Interviewer: The target is ribonuclease VapC from a Candidatus Woesearchaeota archaeon: MIGLDTTAVIDLFRGDPGMKKFLEKNKEPLATSMLNYLEIHFGIDPEVDQEEADYYEQFFHDTYFLDLTGQACRRASALHWSLRKKGKPIGKFDCVIAACLLENGVKKILTRNKKHFQHIDGIQVISY

The starting design is a 73-residue minibinder: MSEVREEARAVLDRIYEEAKKNPGISVEDLEKSLEKFIETYGEEIKAEAEAEGIPLEDLFKVYRILALMDRRN

A model of the two together, with the target as the first chain:
């Protein structure tokens, strides 16, 4: 099972050839998070982009969609402070995404932003 | 009704139950899409799952995502 950051979700929507080739070769299901969902919907005007919104609903439906729990929130905070103390801070939303994956036993992330996740213990970073 | 179609439906019903955790899901449109997909690809995907040792549910999820990417062109 491979988790996604939000940039990877968008690349999938856009039909990125590298993403398509990866999925064709690696028949492994995708995991997404409530934070992916939140970030996608910040980028969609519900009055204009209904077709785009419908596409993403179907996409999230076809993944293992991970809830944002209190436990994941606490883990995201711990991760943020740990990375900050190491001098390797990442965005808070990236901390939440990683925490959701770790709390659900998802140990792989598919991302274009390897630098955002490479210092997180317990997650293998995969590029496409 | 074939055993493959029944098994594929049962797998997709489980996918539906997971998906109900998402806000804003249109269950009716999803149901129509899944029924057509089962009729078109169900036997081929089951055969691949058996041959490769991949869980049938997981392989359905992958192929549905690939189909979504193709609709975008």
């Amino acid at each position: 099972m491979i988790g996604l950051d939000t940039t990877a979700v968008i690349d999938l929507f856009r039909g990125d050839p590298g993403m398509k080739k990866f999925l064709e070769k690696n028949k492994e299901p995708l995991a997404t998070s409530m934070l992916n969902y939140l970030e996608i919907h910040f980028g969609i005007d519900p009055e204009v982009d209904q077709e785009e919104a419908d596409y993403y609903e179907q996409f999230f439906h076809d993944t293992y969609f991970l809830d944002l729990t209190g436990q994941a929130c606490r883990r995201a905070s711990a991760l943020h402070w740990s990375l900050r103390k190491k001098g390797k801070p990442i965005g808070k939303f990236d901390c939440v995404i990683a925490a959701c994956l770790l709390e659900n036993g998802v140990k792989k992330i598919l991302t274009r932003n390897k630098k955002h996740f490479q210092h997180i213990d317990g997650i293998q970073v995969i590029s496409y | 009704m074939s055993e493959v179609r029944e098994e594929a439906r049962a797998v997709l019903d489980r996918i539906y139950e997971e998906a109900k955790k998402n806000p804003g899901i249109s269950v009716e449109d999803l149901e129509k899409s899944l029924e057509k997909f089962i009729e078109t690809y169900g036997e081929e995907i089951k055969a691949e799952a058996e041959a490769e040792g991949i869980p049938l549910e997981d392989l359905f999820k992958v192929y549905r995502i690939l189909a979504l990417m193709d609709r975008r062109n």

How does it sit?

Designer: Every structure and outcome here is a prediction, with no measured affinity behind it. The binder leans mainly on its third helix. Its Ile65, Leu66, Leu68 and Met69 cover a hydrophobic patch that includes the target's Leu12, Met19, Leu23, Tyr55 and Phe59. Around that patch, binder Glu48, Arg64 and Asp70 form salt bridges with target Lys27, Asp62 and Lys20, respectively. This design is the incumbent until a variant scores above it.

Interviewer: What happens with valine in place of the binder's Ile54 and tyrosine in place of Arg71?

Designer: Both sit in loops, Ile54 against target Lys27 and Arg71 just grazing target Gln58. Predicted affinity is lower. The variant has no reliable placement on the target, so contacts cannot say which replacement is responsible.

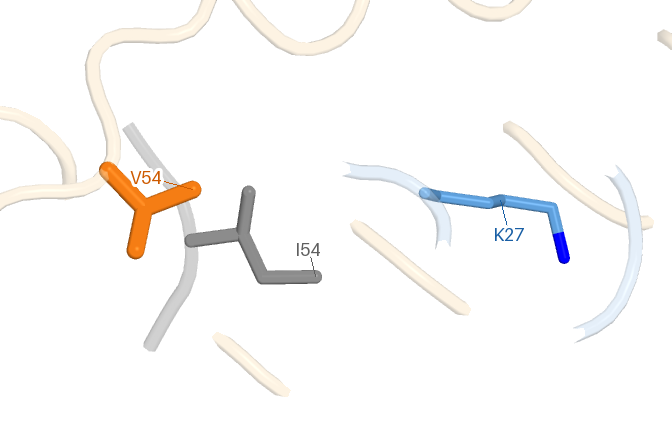
Valine in place of binder Ile54 near target Lys27, with the old side chain gray, the new one orange and the target blue. Only one of the repeated predictions is pictured each time, with dashes for its possible hydrogen bonds; some don't hold up in repeat predictions, and the text doesn't count them.

Interviewer: And arginine in place of the binder's Lys20, with methionine in place of Leu66?

Designer: Binder Lys20, on the first helix, has no lasting contact, while Leu66 rests on target Leu23 and Glu24. The variant scores below the incumbent, and its position is uncertain. Flexible methionine may fit less snugly than leucine, though its effect isn't isolated.

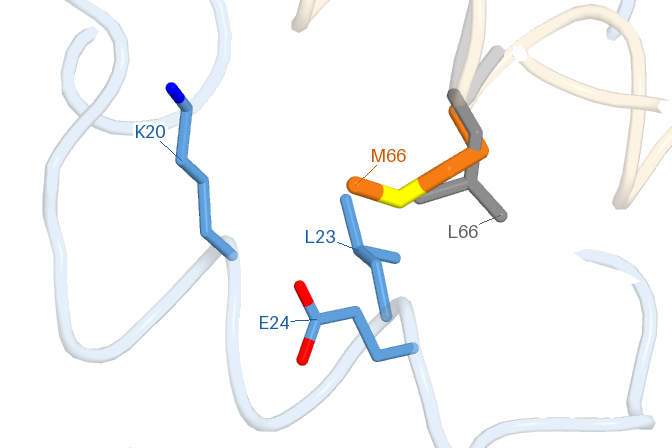
Methionine in place of Leu66, with target Lys20, Leu23 and Glu24.

Interviewer: What about phenylalanine in place of Leu30, tyrosine in place of Arg64 and leucine in place of Met69?

Designer: Leu30, on the second helix, touches target His61. Arg64 pairs with target Asp62, and Met69 lies among target Leu12, Gly15, Met19 and Lys20. The modelled interaction gets much weaker, with no clear binding arrangement. Losing a salt bridge could contribute, as could putting a branched side chain in methionine's space.

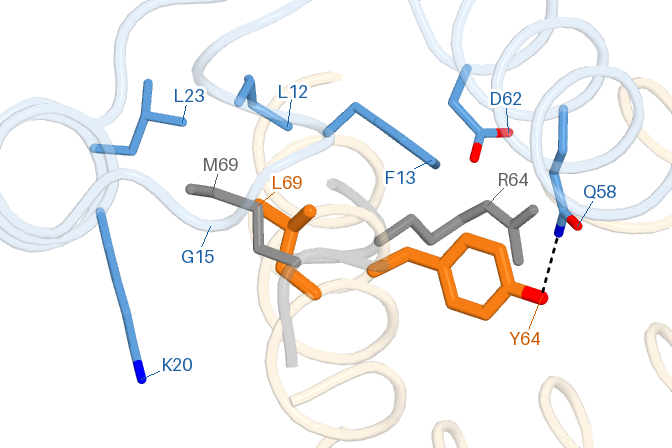
Leucine in place of Met69 and tyrosine in place of Arg64, with target residues including Leu12, Gly15 and Asp62.

Interviewer: How about arginine in place of Val62 and asparagine in place of Asp70?

Designer: Val62 lies against the target loop at Lys27 and Glu28, and Asp70 pairs with target Lys20. Predicted affinity is higher, making this the incumbent. Arg62 hydrogen-bonds to the backbone of target Leu23, Asn26 and Glu28, while Asn70 hydrogen-bonds to target Lys20. The binder shifts, bringing Arg71 into a salt bridge with target Glu51 and taking Arg72 off target Phe13. Backbone carbonyls are often exposed where a helix ends, so arginine's long reach and multiple donors probably suit this spot, although both replacements share the result.

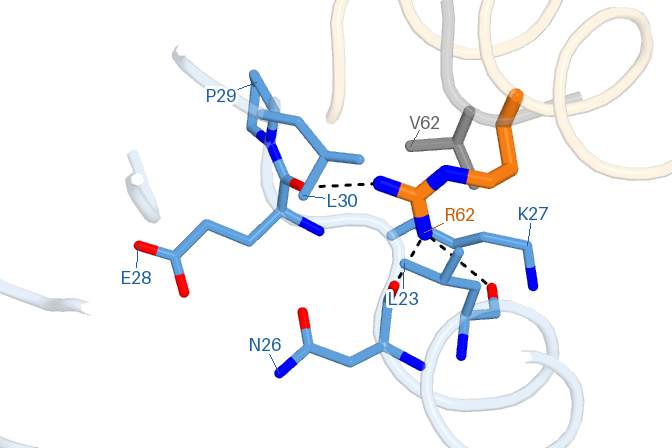
Arginine in place of Val62, with target Leu23 and Asn26 through Leu30.

Interviewer: What comes of isoleucine in place of Arg62 and serine in place of Ile65?

Designer: Arg62 makes those backbone bonds, and Ile65 nestles against target Leu12, Phe59 and Asp62. The pair is predicted to be very harmful, leaving no dependable placement. Isoleucine's side chain cannot donate hydrogen bonds and serine is small and polar, so two anchors probably go together.

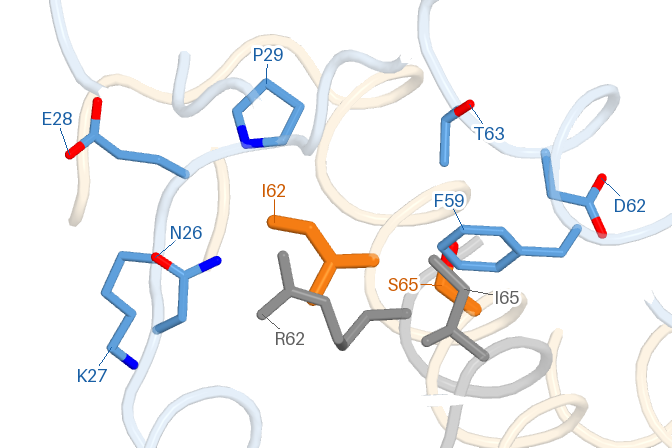
Isoleucine in place of Arg62 and serine in place of Ile65, with target residues including Asn26, Glu28 and Phe59.

Interviewer: And phenylalanine in place of Val27, with alanine in place of Leu66?

Designer: Val27, on the second helix, meets target Tyr55 and Gln58, and Leu66 still covers target Leu23 and Glu24. This scores far below the incumbent, without a convincing fit. The ring may crowd one site, or alanine may leave a gap at the other.

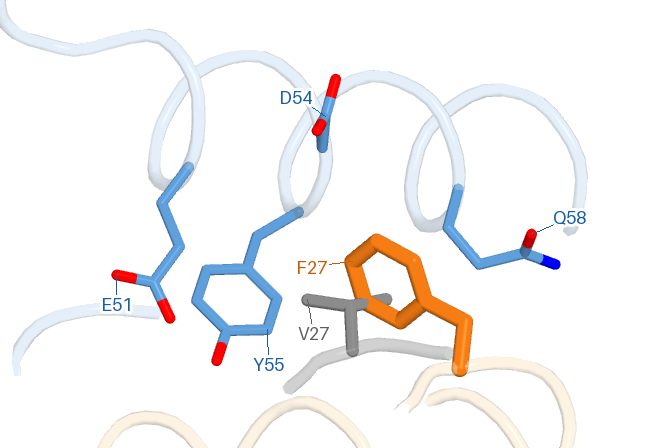
Phenylalanine in place of Val27, with target Glu51, Asp54, Tyr55 and Gln58.

Interviewer: What about methionine in place of Asp58 and isoleucine in place of Arg62?

Designer: Asp58 touches target Pro29 and hydrogen-bonds to target Tyr64, a helical turn from Arg62 and its backbone bonds. Predicted affinity is much lower, and the arrangement is unresolved. Both new side chains are nonpolar, which plausibly strips this end of the helix of its bonds to the target.

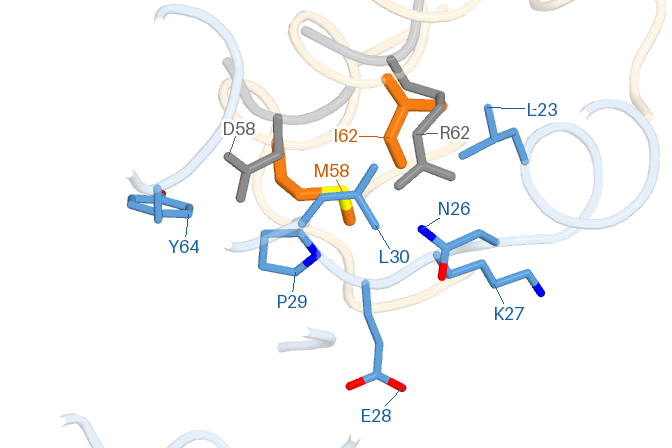
Isoleucine in place of Arg62 and methionine in place of Asp58, with target residues including Asn26, Pro29 and Tyr64.

Interviewer: Suppose the binder has lysine in place of Glu31, lysine in place of Arg62 and glutamate in place of Ile65?

Designer: Glu31 only brushes target Gln58, whereas Arg62 holds the target loop and Ile65 the hydrophobic patch. The combination is predicted to be strongly deleterious, with no trustworthy placement. Glutamate would put a charge beside nonpolar residues and the target's acidic Asp62. Lysine keeps arginine's charge but probably cannot span the same backbone groups.

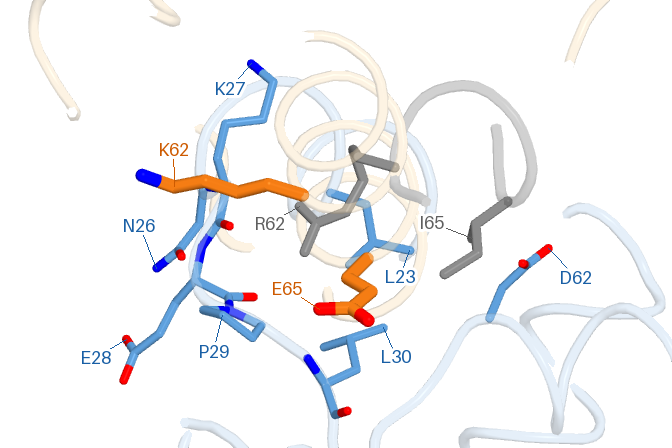
Lysine in place of Arg62 and glutamate in place of Ile65, laid onto the earlier design's pose, with target residues including Leu23, Glu28 and Asp62.

Interviewer: How do glutamine in place of Glu52, asparagine in place of Arg62 and glutamate in place of Arg64 fare?

Designer: Glu52 and Arg62 both touch target Lys27, and Arg64 pairs with target Asp62. The modelled interaction gets far weaker, and no clear fit emerges. Asparagine may be too short for arginine's backbone bonds, and glutamate at position 64 would face a like charge.

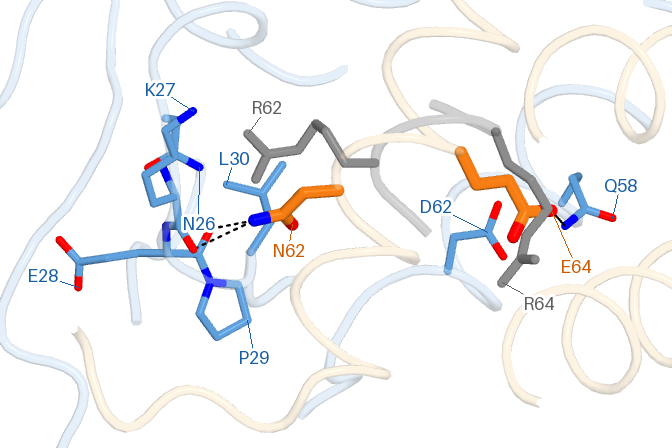
Asparagine in place of Arg62 and glutamate in place of Arg64, with target residues including Asn26, Lys27 and Asp62.

Interviewer: And isoleucine in place of Leu59, with arginine in place of Lys61?

Designer: On the third helix, Leu59 skims target Lys27 and Lys61 rests against target Asp62. The variant scores far below the incumbent and cannot be placed reliably. The old contacts don't explain so large a drop from such conservative replacements.

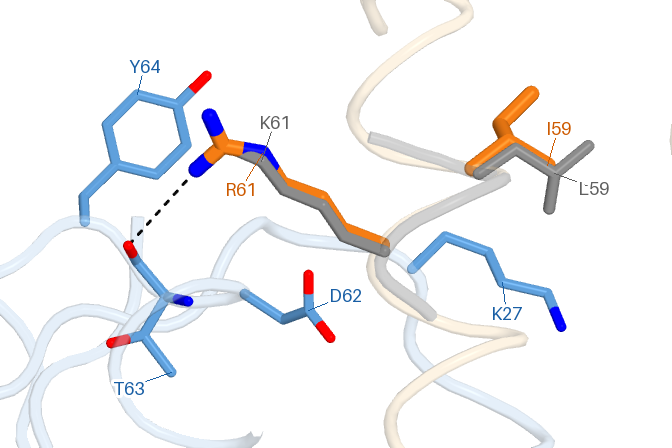
Arginine in place of Lys61 and isoleucine in place of Leu59, with target Lys27, Asp62, Thr63 and Tyr64.

Interviewer: What about arginine in place of binder Lys20, alongside isoleucine in place of Arg62?

Designer: That lysine has no regular partner, while Arg62 bonds to the target backbone. Predicted affinity is much lower, with the binding position in doubt. Losing Arg62 is the likelier cause, since only it was engaged.

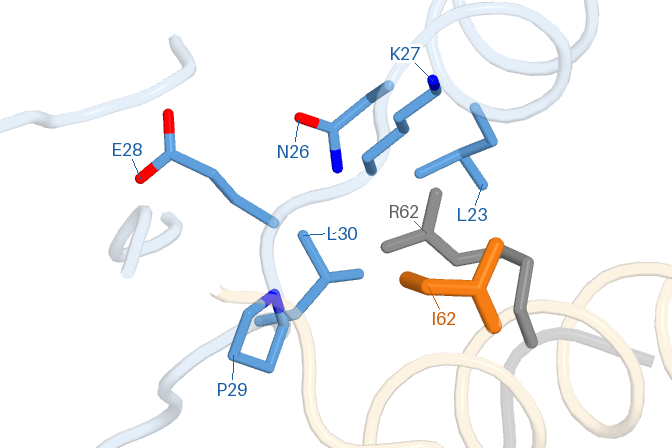
Isoleucine in place of Arg62, with target Leu23 and Asn26 through Leu30.

Interviewer: And isoleucine in place of Arg62 with lysine in place of Leu66?

Designer: Both old residues touch target Leu23, and Leu66 also meets target Glu24. The pair is predicted to be harmful, though this time the complex is well defined. Ile62 lies against target Lys27, Glu28 and Pro29 without the backbone bonds, Lys66 touches only Glu24, and Asn70 loses its bond to target Lys20. Packing apparently doesn't repay those losses. Why the drop is smaller than in the other Ile62 variants is unclear.

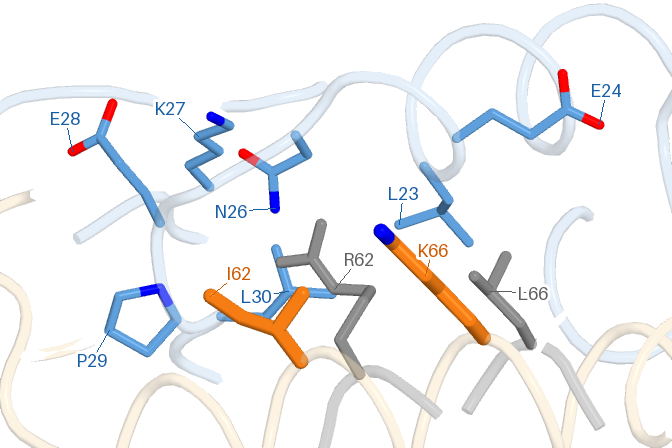
Isoleucine in place of Arg62 and lysine in place of Leu66, with target residues including Leu23, Glu24 and Lys27.

Interviewer: What happens with phenylalanine in place of Glu31 and tyrosine in place of Arg71?

Designer: Glu31 hardly reaches target Gln58, and Arg71 has its salt bridge with target Glu51. The modelled interaction gets stronger, and both replacements are carried forward. Phe31 settles against Gln58 as binder Val27 leaves it. Tyr71 contacts target Tyr55 and hydrogen-bonds to it, and binder Asn73 now reaches target Gly15. The added aromatic surface seems to outweigh an exposed salt bridge, though neither ring is assessed alone.

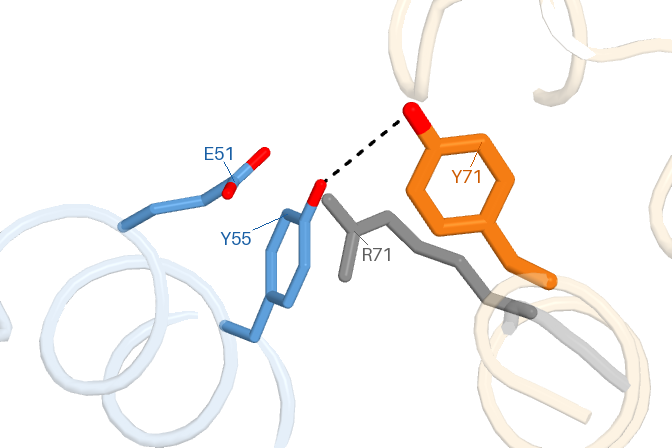
Tyrosine in place of Arg71, with target Glu51 and Tyr55.

Interviewer: How about arginine in place of binder Lys20, valine in place of Ile54 and isoleucine in place of Ala67?

Designer: Only Ile54 has a consistent contact, with target Lys27. The set is predicted to be beneficial and becomes the incumbent. Val54 keeps that contact, Ile67 makes no lasting one, and Arg20 comes near the like-charged target Lys20. Binder Glu48 loses its salt bridge, and Arg62 and Leu66 lose some packing, so the contacts don't account for the gain. Arg20, Val54 and Tyr71 all appeared earlier in losing variants, which shows how little a combined result says about each member.

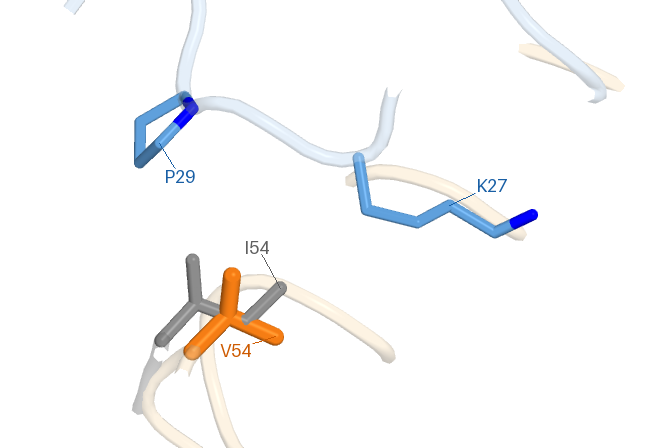
Valine in place of Ile54, with target Lys27 and Pro29.

Interviewer: And arginine in place of Asn70, with lysine in place of Asn73?

Designer: Asn70 bonds to target Lys20. Asn73 bonds to the backbone of target Phe13 and touches target Arg14 and Gly15. Predicted affinity is far lower. Arg70 forms a salt bridge with target Glu24, and Lys73 keeps the backbone bond but leaves Arg14. The binder shifts, taking Val27 off target Tyr55 and Val54 off target Lys27. Extra positive charge near the target's Lys20 and Arg14 may cost more than new salt bridges return.

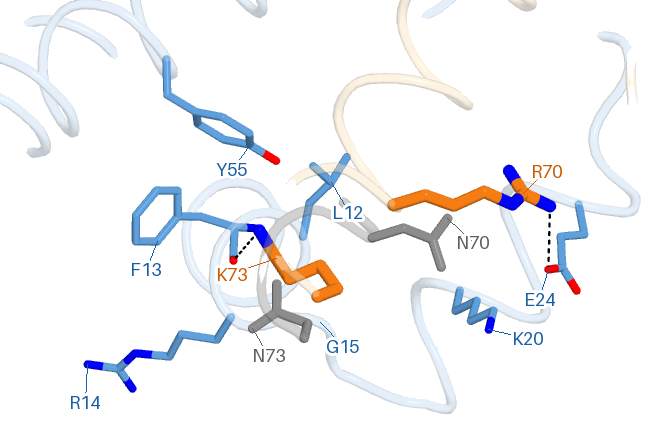
Lysine in place of Asn73 and arginine in place of Asn70, with target residues including Phe13, Arg14, Lys20 and Glu24.

Interviewer: What about glutamine in place of Glu18 and aspartate in place of Glu44?

Designer: These sit on the first and second helices without engaging the target. The pair is predicted to be neutral, so the incumbent stays. Neither new residue finds a steady partner, which probably explains it.

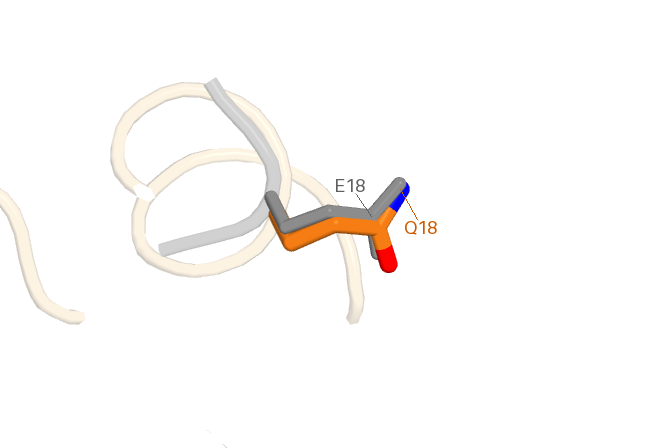
Glutamine in place of Glu18, with no target residue close enough to draw.

Interviewer: Which design comes out best overall?

Designer: The one carrying Arg20, Phe31, Val54, Arg62, Ile67, Asn70 and Tyr71. Its predicted affinity is far higher than the starting design's, and its interface is modelled with confidence. Its sequence is: MSEVREEARAVLDRIYEEARKNPGISVEDLFKSLEKFIETYGEEIKAEAEAEGVPLEDLFKRYRILILMNYRN

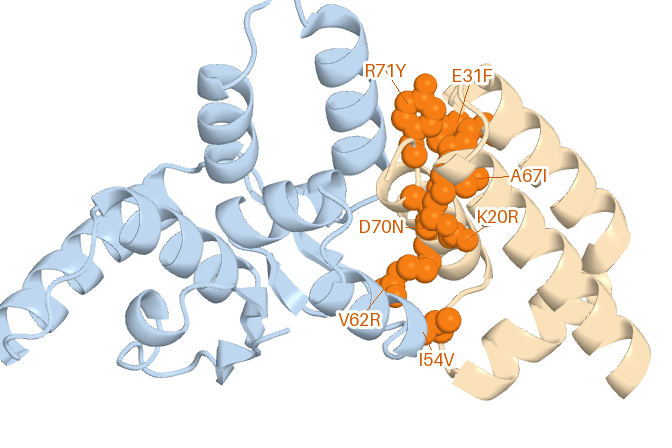
The whole final complex, with the target pale blue, the binder pale orange and side chains that differ from the start as orange spheres.

Interviewer: So what does this target want from a binder?

Designer: The predictions favor a helix that lays hydrophobic side chains, here Ile65, Leu68 and Met69, over target Leu12, Met19, Tyr55 and Phe59. They favor arginine at binder position 62, reaching the backbone where the target's helix turns into a loop. Every variant that gives it up scores lower, though always with other replacements present.

Polar partners surround that core, with binder Asp58 meeting target Tyr64, Arg64 meeting target Asp62, and neutral asparagines at 70 and 73 meeting target Lys20 and the Phe13 backbone. Aromatic residues at binder positions 31 and 71 are favored as a pair, against target Gln58 and Tyr55.

Judging from combined replacements, the predictions argue against polar or acidic residues at binder position 65, reversing the charge at 64, adding positive charge at 70 and 73, and giving up leucine at 66. Even conservative replacements at 59 and 61 are predicted to be very harmful together.